# A minibinder interface with Out at first protein homolog

The starting design was a 64-residue minibinder modelled against Out at first protein homolog. All structures and binding effects here were computed, not measured.

Target sequence: MDRPELSTGVGASEEAPPTPAGPHPSALPHQDVKIFRALILGELEKGQSQFQALCFVTRLHHNEIIPSEAMAKLRQKNPRAVRQAEEVRGLEHLHMDVAVNFSQGGLLSPHLRNVCAEAADAIYTRQEDVRFWLEQGVDSSVFEALPKASEQMWLPRCGQAGDRGKPCVCRYGLSLAWYPCTLKYCHSRDRPAPYKCGIRSCQKSYSFDFYVPQRQLCLWDEDP

Starting binder: MARRRKRWEYVDVADASDDDPDPIVISRELISPDGEVVDRGFGTERELRRRARADLRFARRRLR

Predicted structure:
């Protein structure tokens, strides 16, 4: 999509911006995001013939995951490699108190519709990230309110809810035993600058809490 | 004691960079009802979505 010129042309960053307003920038404030997609199968013996799908969308920070081209090379060379994590990043607990509107999700990320198509009515994010994205100019129509966190704290966990027809807090946990998190750089006397020499692997776990209006929307969160 | 699950699960984590035409799934796990990760990998979203459909049919047979 071509634009005749930027209406301002001003590099209005308070820090030294890396580039001025470019001749061919995107007009849409697309964001780099992480998308967690879970597909949970129904139990056939209970007549549940479909799966449940969830998406959690969070801000992707710089240097959190290796660049896409490095990931593509890793996949090409060792598509089924399993590695030991060199760095343990621990558990991140996320309270997902905002829903993402599926039809408007392309304003946040152009890939959200493809990745979350099966989870169109179950896309969650958190207020902390929404505040950042709104500051970046993302249209507020992308985001839909859920019951506030203060109201959710009084709700039971879905696994402990006695009344299946009432709202509860659902929890979904996942653990990344291995993922490529950063590039390694090495130095050599024979080179003027550091060069890529490897990939660091990381472990990290996530726990997502989110509101559901009925326990039936949280069948996996059962108390042992 | 292993973490208890009642269902087969696929879990994907995708890097959805703005300029990537096909987002990269950095982690894909197939998890059995016993909580065991029985398959692990990474790839493009399109590749893993196609495999996930096949694996879901396979996992449903194994529930018997």
């Amino acid at each position: 999509m071509d634009r005749p010129e930027l209406s301002t042309g001003v590099g209005a960053s308070e820090e030294a911006p890396p580039t001025p307003a470019g001749p061919h920038p995107s007009a849409l404030p697309h964001q780099d995001v992480k998308i967690f997609r879970a597909l949970i199968l129904g139990e056939l013996e209970k007549g549940q013939s479909q799966f449940q799908a969830l998406c959690f969308v969070t801000r992707l920070h710089h240097n959190e995951i290796i660049p896409s081209e490095a990931m593509a090379k890793l996949r090409q060379k060792n598509p089924r490699a399993v590695r030991q994590a060199e760095e343990v990043r621990g558990l991140e607990h996320l309270h997902m108190d905002v829903a993402v509107n599926f039809s408007q999700g392309g304003l946040l990320s152009p890939h959200l519709r493809n990745v979350c198509a099966e989870a169109a009515d179950a896309i969650y994010t958190r207020q902390e990230d929404v505040r950042f994205w709104l500051e970046q100019g993302v249209d507020s129509s992308v985001f839909e309110a859920l019951p506030k966190a203060s109201e959710q704290m009084w709700l039971p966990r879905c696994g402990q809810a006695g009344d299946r027809g009432k709202p509860c807090v659902c929890r979904y946990g996942l653990s990344l035993a291995w993922y490529p998190c950063t590039l390694k750089y090495c130095h050599s006397r024979d080179r003027p600058a550091p060069y890529k020499c490897g990939i660091r692997s990381c472990q990290k776990s996530y726990s997502f809490d989110f509101y559901v209006p009925q326990r039936q929307l949280c069948l996996w969160d059962e108390d042992p | 004691m292993a973490r208890r699950r009642k269902r087969w699960e696929y879990v994907d984590v995708a890097d959805a960079s703005d300029d990537d035409p096909d987002p990269i799934v950095i982690s894909r796990e197939l998890i059995s009802p016993d909580g065991e990760v029985v398959d692990r990998g990474f790839g493009t979203e399109r590749e893993l979505r196609r495999r996930a459909r096949a694996d879901l049919r396979f996992a449903r047979r194994r529930l018997r």

The binder's first strand and the loop before it paired, backbone to backbone, with target V33, I35, R37, L39 and L41. Binder F42 rested against target M71, L74, R75 and W178, while the binder's helix formed salt bridges with target R75 and E118.

## The paired strand and its surroundings

V13->W enlarged a first-strand valine that lay against target F36 and L176. The prediction was that, if it was introduced, binding would weaken. The tryptophan also reached target K34, I65 and Y179, but binder R7, F42 and L56 lost contacts, suggesting that its bulk shifted the binder. The start remained the running best.

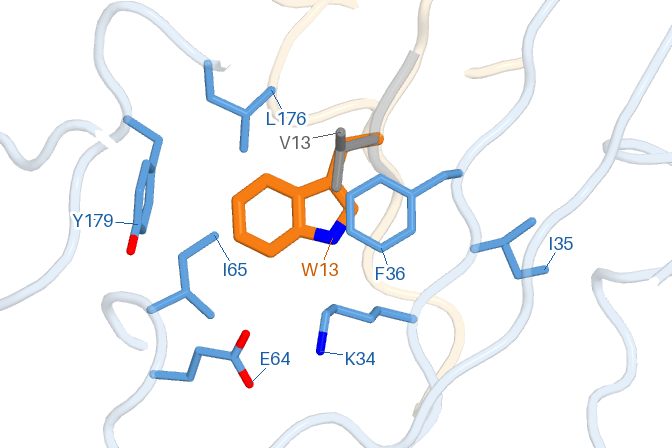
V13->W near target F36, L176 and Y179, with the old side chain gray, the new one orange and target residues blue. The close-ups each come from a single predicted structure, whose polar contacts are dashed; the description keeps to bonds found in a majority of the models.

D18->P replaced a loop aspartate that only grazed target H30, P110 and H111. Following this mutation, the binder was predicted to bind more strongly. Proline settled against target H30, Q31, D32 and P110, and binder S17 gained a hydrogen bond to target D32. The rigid ring may have held the loop in a suitable shape. This variant became the running best.

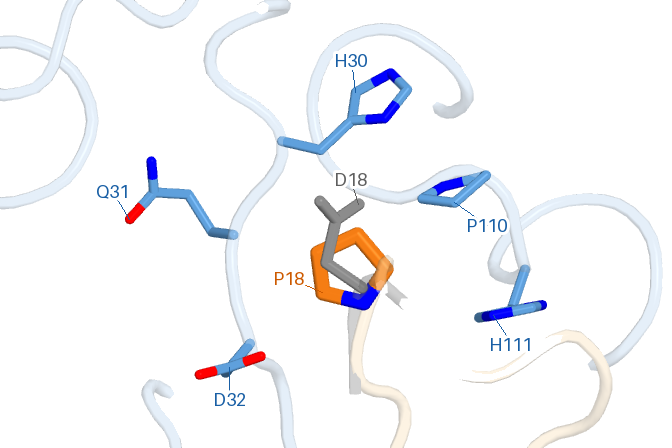
D18->P beside target H30, Q31, D32 and P110.

V25->A and L48->A together shortened a second-strand valine that brushed target M71 and a helix leucine with no lasting target contact. Binding-wise, the variant was predicted to be greatly improved, and both mutations were carried forward. Neither alanine added contacts, but binder V11 gained packing with target A38 and Y172, and binder D15 a salt bridge to target K34, while binder I26 left target I65 and M71. Repacking within the binder may have seated its first strand better, though neither mutation could be credited alone.

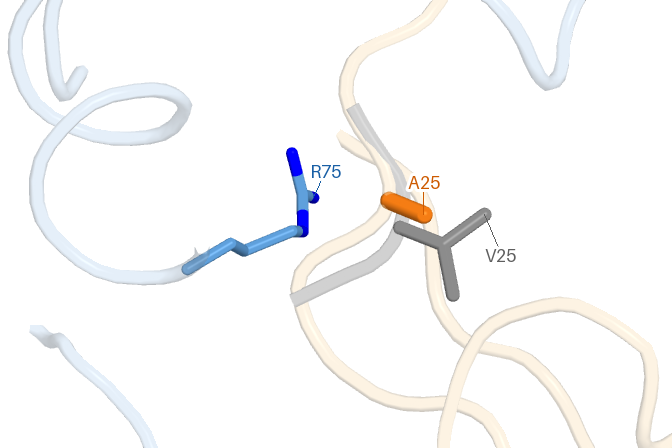
V25->A with target R75.

A16->W enlarged a first-strand alanine that touched target H111 and paired with the backbone of target V33. The modelled interface was plausibly less stable than that of the running best. Tryptophan kept those contacts and added target I35 and V115, but binder P23 lost target H111 and binder V13 lost target L176. The ring probably crowded its surroundings, and alanine stayed.

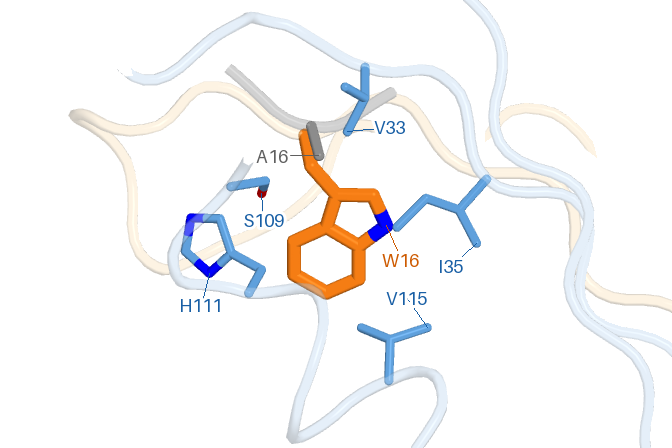
A16->W among target V33, I35, H111 and V115.

## Across the first and second strands

Y10->V and I26->M changed a first-strand tyrosine that paired with and leaned on target L39, and a second-strand isoleucine touching target Y179. If both were introduced, binding was expected to weaken sharply. Valine preserved the contacts with target L39, whereas methionine left target Y179 and only skimmed M71. Either the missing aromatic ring or looser second-strand packing could have been responsible.

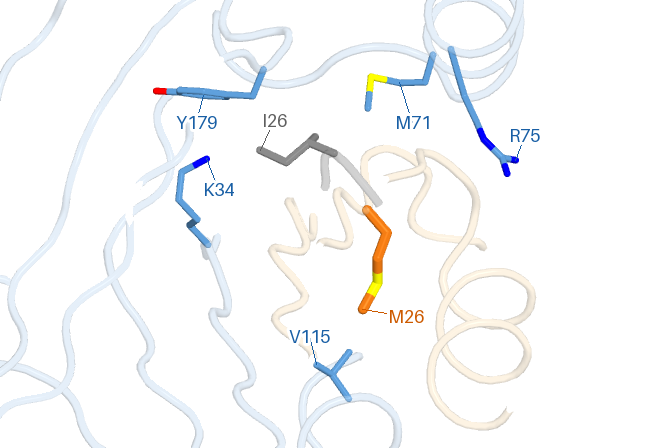
I26->M near target M71 and Y179.

Y10->M and I26->Q replaced the same residues of the running best, again beside target L39 and Y179. Following these mutations, predicted binding was far weaker. Methionine retained only the backbone bond to target L39, and glutamine lay against target M71 and P180. Tyrosine and isoleucine may have fitted these surfaces better, but their contributions were not separated. Neither pair was kept.

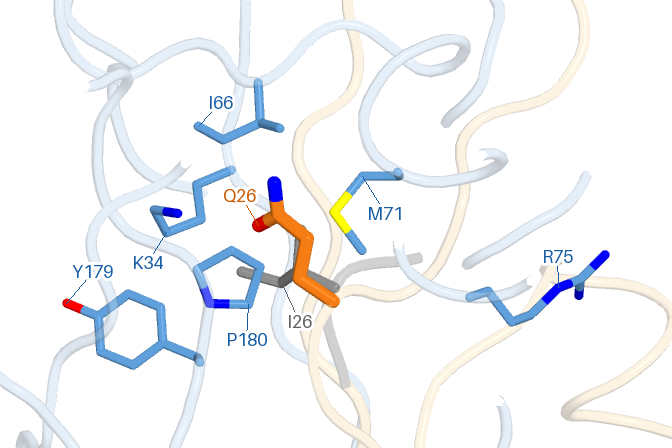
I26->Q near target M71, Y179 and P180.

## The paired strand and its leading loop

V13->E put a charge in place of the valine, now touching target K34, F36 and L176. In predicted binding, this variant was impaired. Glutamate still met target F36 and L176, but the salt bridge from binder D15 to target K34 disappeared. Taken with the tryptophan result, this suggested a site suited to a compact nonpolar side chain, and valine stayed.

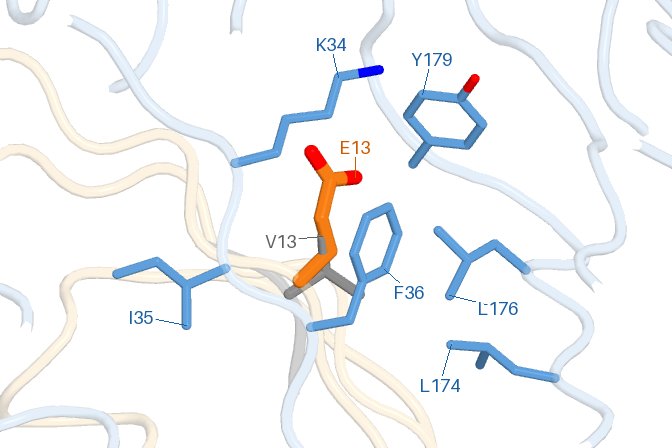
V13->E beside target K34, F36 and L176.

R7->L removed a loop arginine that touched target I40 and W220, formed a salt bridge with target E43 and hydrogen-bonded to the backbone of target L219. The resulting interface was plausibly less stable in the model. Leucine kept only the packing with target I40 and W220, so the lost polar bonds were a likely cause.

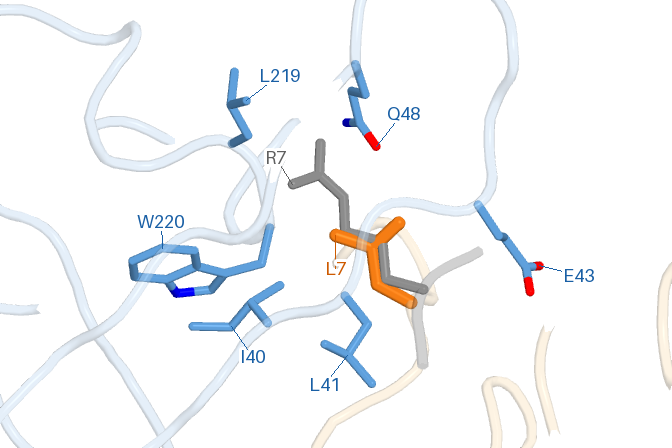
R7->L near target I40, E43, L219 and W220.

R7->E reversed the charge of that same partner of target E43. If it was introduced, binding was predicted to weaken. Glutamate touched only target I40 and L41. Both replacements forfeited the salt bridge and the hydrogen bond, consistent with a preference for a long, positive side chain. Arginine was retained.

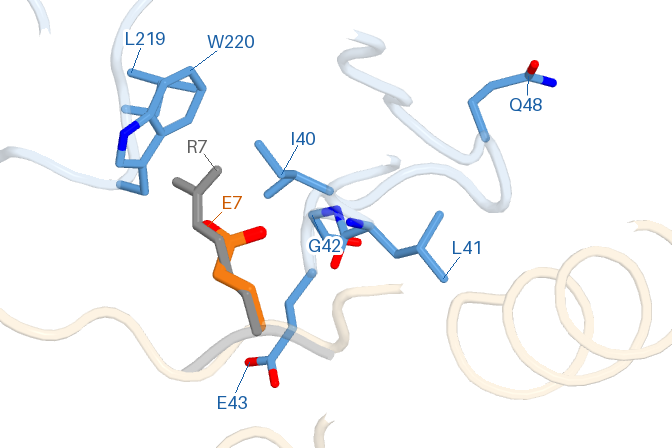
R7->E near target I40, L41 and E43.

E9->F replaced a first-strand glutamate that lay against target I40 and Y172 and hydrogen-bonded to the latter. Following the mutation, the binder was expected to bind more weakly. Phenylalanine kept both neighbours and reached target W220, but the added packing apparently did not repay the lost hydrogen bond. The running best stood.

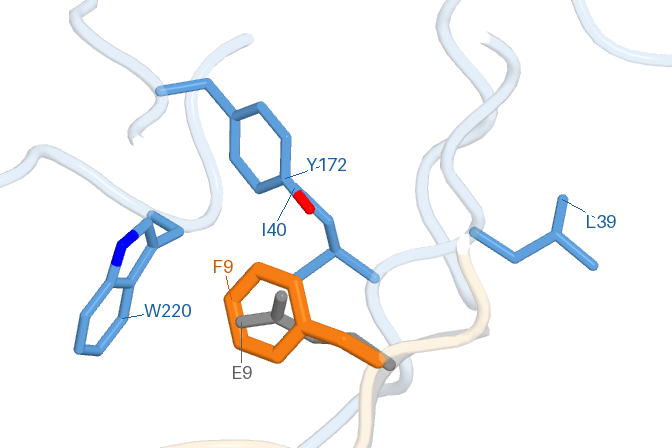
E9->F beside target I40, Y172 and W220.

## The helix and the neighbouring sheet

E45->Y exchanged a helix glutamate that formed a salt bridge with target R37. Binding-wise, the variant was computed to be improved, and it became the running best. Tyrosine hydrogen-bonded to target R37 and rested on target V115, while binder L56 gained contact with target F51. It probably suited this mixed surface by offering both a polar group and a ring for packing.

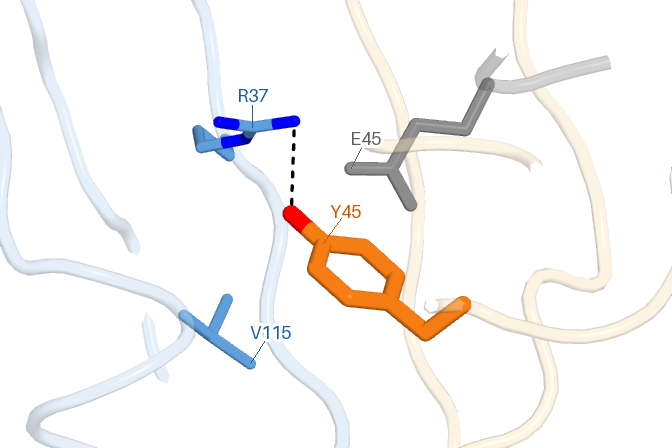
E45->Y with target R37 and V115, the old binder overlaid on the new pose.

V11->Q introduced an amide where the first-strand valine met target A38, Y172 and L174. The modelled interface was plausibly as stable as before. Glutamine hydrogen-bonded to target Y172 and the backbone of G173 but lost target A38. The new bonds may only have offset the lost packing and the cost of burying a polar group. Valine stayed.

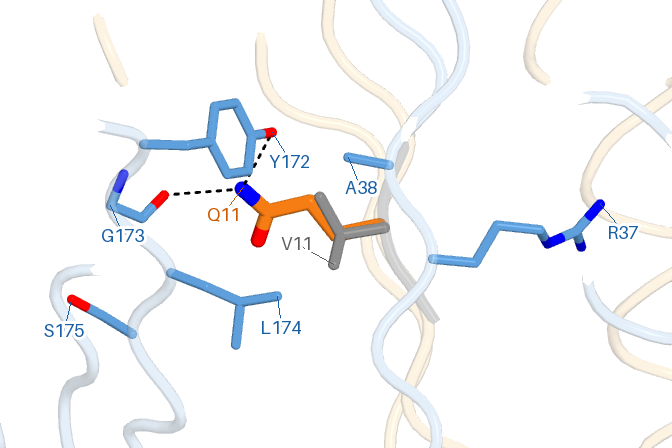
V11->Q among target A38, Y172, G173 and L174.

R40->F replaced a third-strand arginine in marginal contact with target V82 and A177. If it was introduced, binding was expected to stay about the same. Phenylalanine merely brushed target R80 and V82, suggesting that the position was too peripheral to matter much. The mutation was not kept.

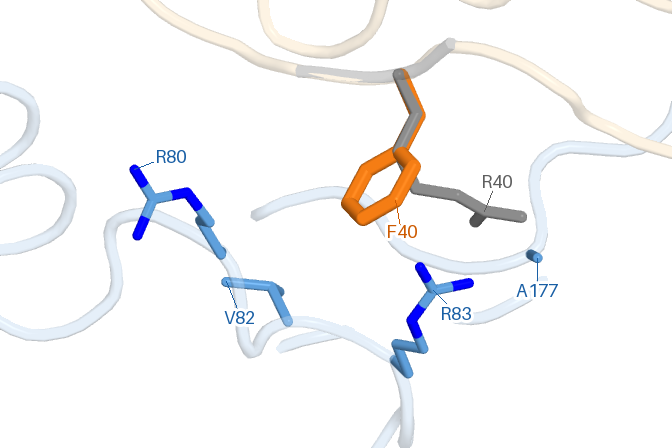
R40->F near target R80, V82 and A177.

## Aspartates along the paired strand and loop

D12->Y and D20->L removed two aspartates. Binder D12, in the first strand, held target R37 through backbone pairing and a salt bridge, and loop residue D20 made a backbone hydrogen bond to target H111. Following both mutations, the binder was predicted to bind much more weakly. Tyrosine kept the pairing and touched target V115 but lost the salt bridge. Leucine met target I65, and binder S17 and P18 lost contacts with target H111, Q31 and D32. Lost charge pairing, a displaced loop or both could explain the result, and the pair was dropped.

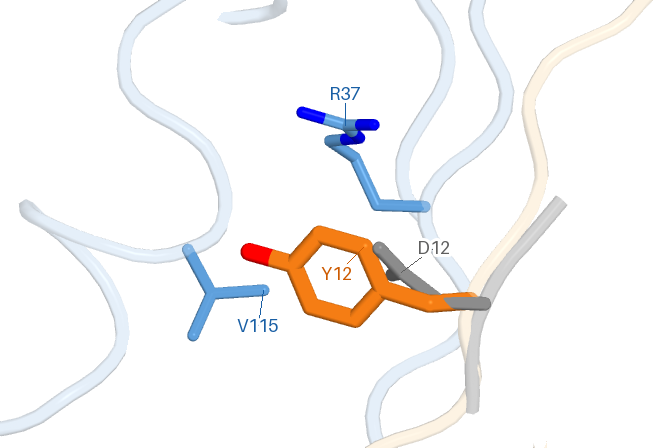
D12->Y beside target R37 and V115.

D15->Y replaced the first-strand aspartate that formed a salt bridge with target K34 and touched L60. The computed interface was plausibly far less stable than that of the running best. Tyrosine lay against target K34, L60 and I65, but this packing seemed a poor substitute for a negative charge beside the lysine.

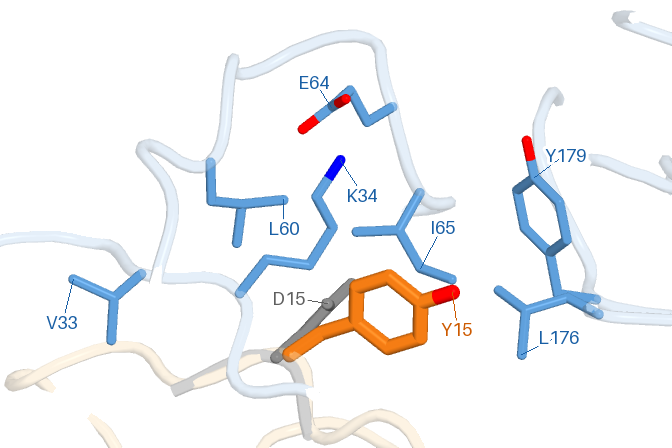
D15->Y near target K34, L60 and I65.

## The whole interface

The best design overall carried D18->P, V25->A, L48->A and E45->Y. Its predicted binding was far better than the start's, and its interface was modelled with confidence.

Final binder: MARRRKRWEYVDVADASPDDPDPIAISRELISPDGEVVDRGFGTYREARRRARADLRFARRRLR

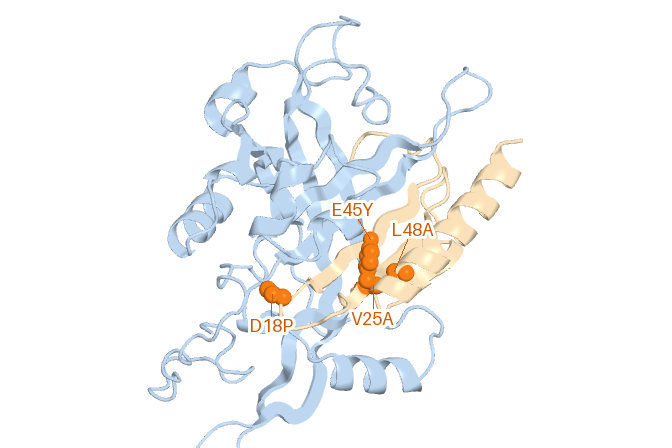
The final complex, with the target pale blue, the binder pale orange and side chains that differ from the start as orange spheres.

The predictions favored a binder strand paired along target V33 to L41, with compact nonpolar residues at binder positions 13 and 16 and either valine or glutamine at 11. They favored matched polar partners: binder R7 near target E43, binder E9 with target Y172, and especially binder D15 with target K34. Proline suited binder position 18, tyrosine suited 45, and alanines at 25 and 48 helped as a pair. Binder Y10, I26, D12 and D20 seemed worth keeping, although that evidence came only from double mutations. The main things to avoid were bulky rings at binder positions 13 and 16, a negative charge at 7 or 13, and trading the polar bonds at 7, 9 or 15 for packing alone.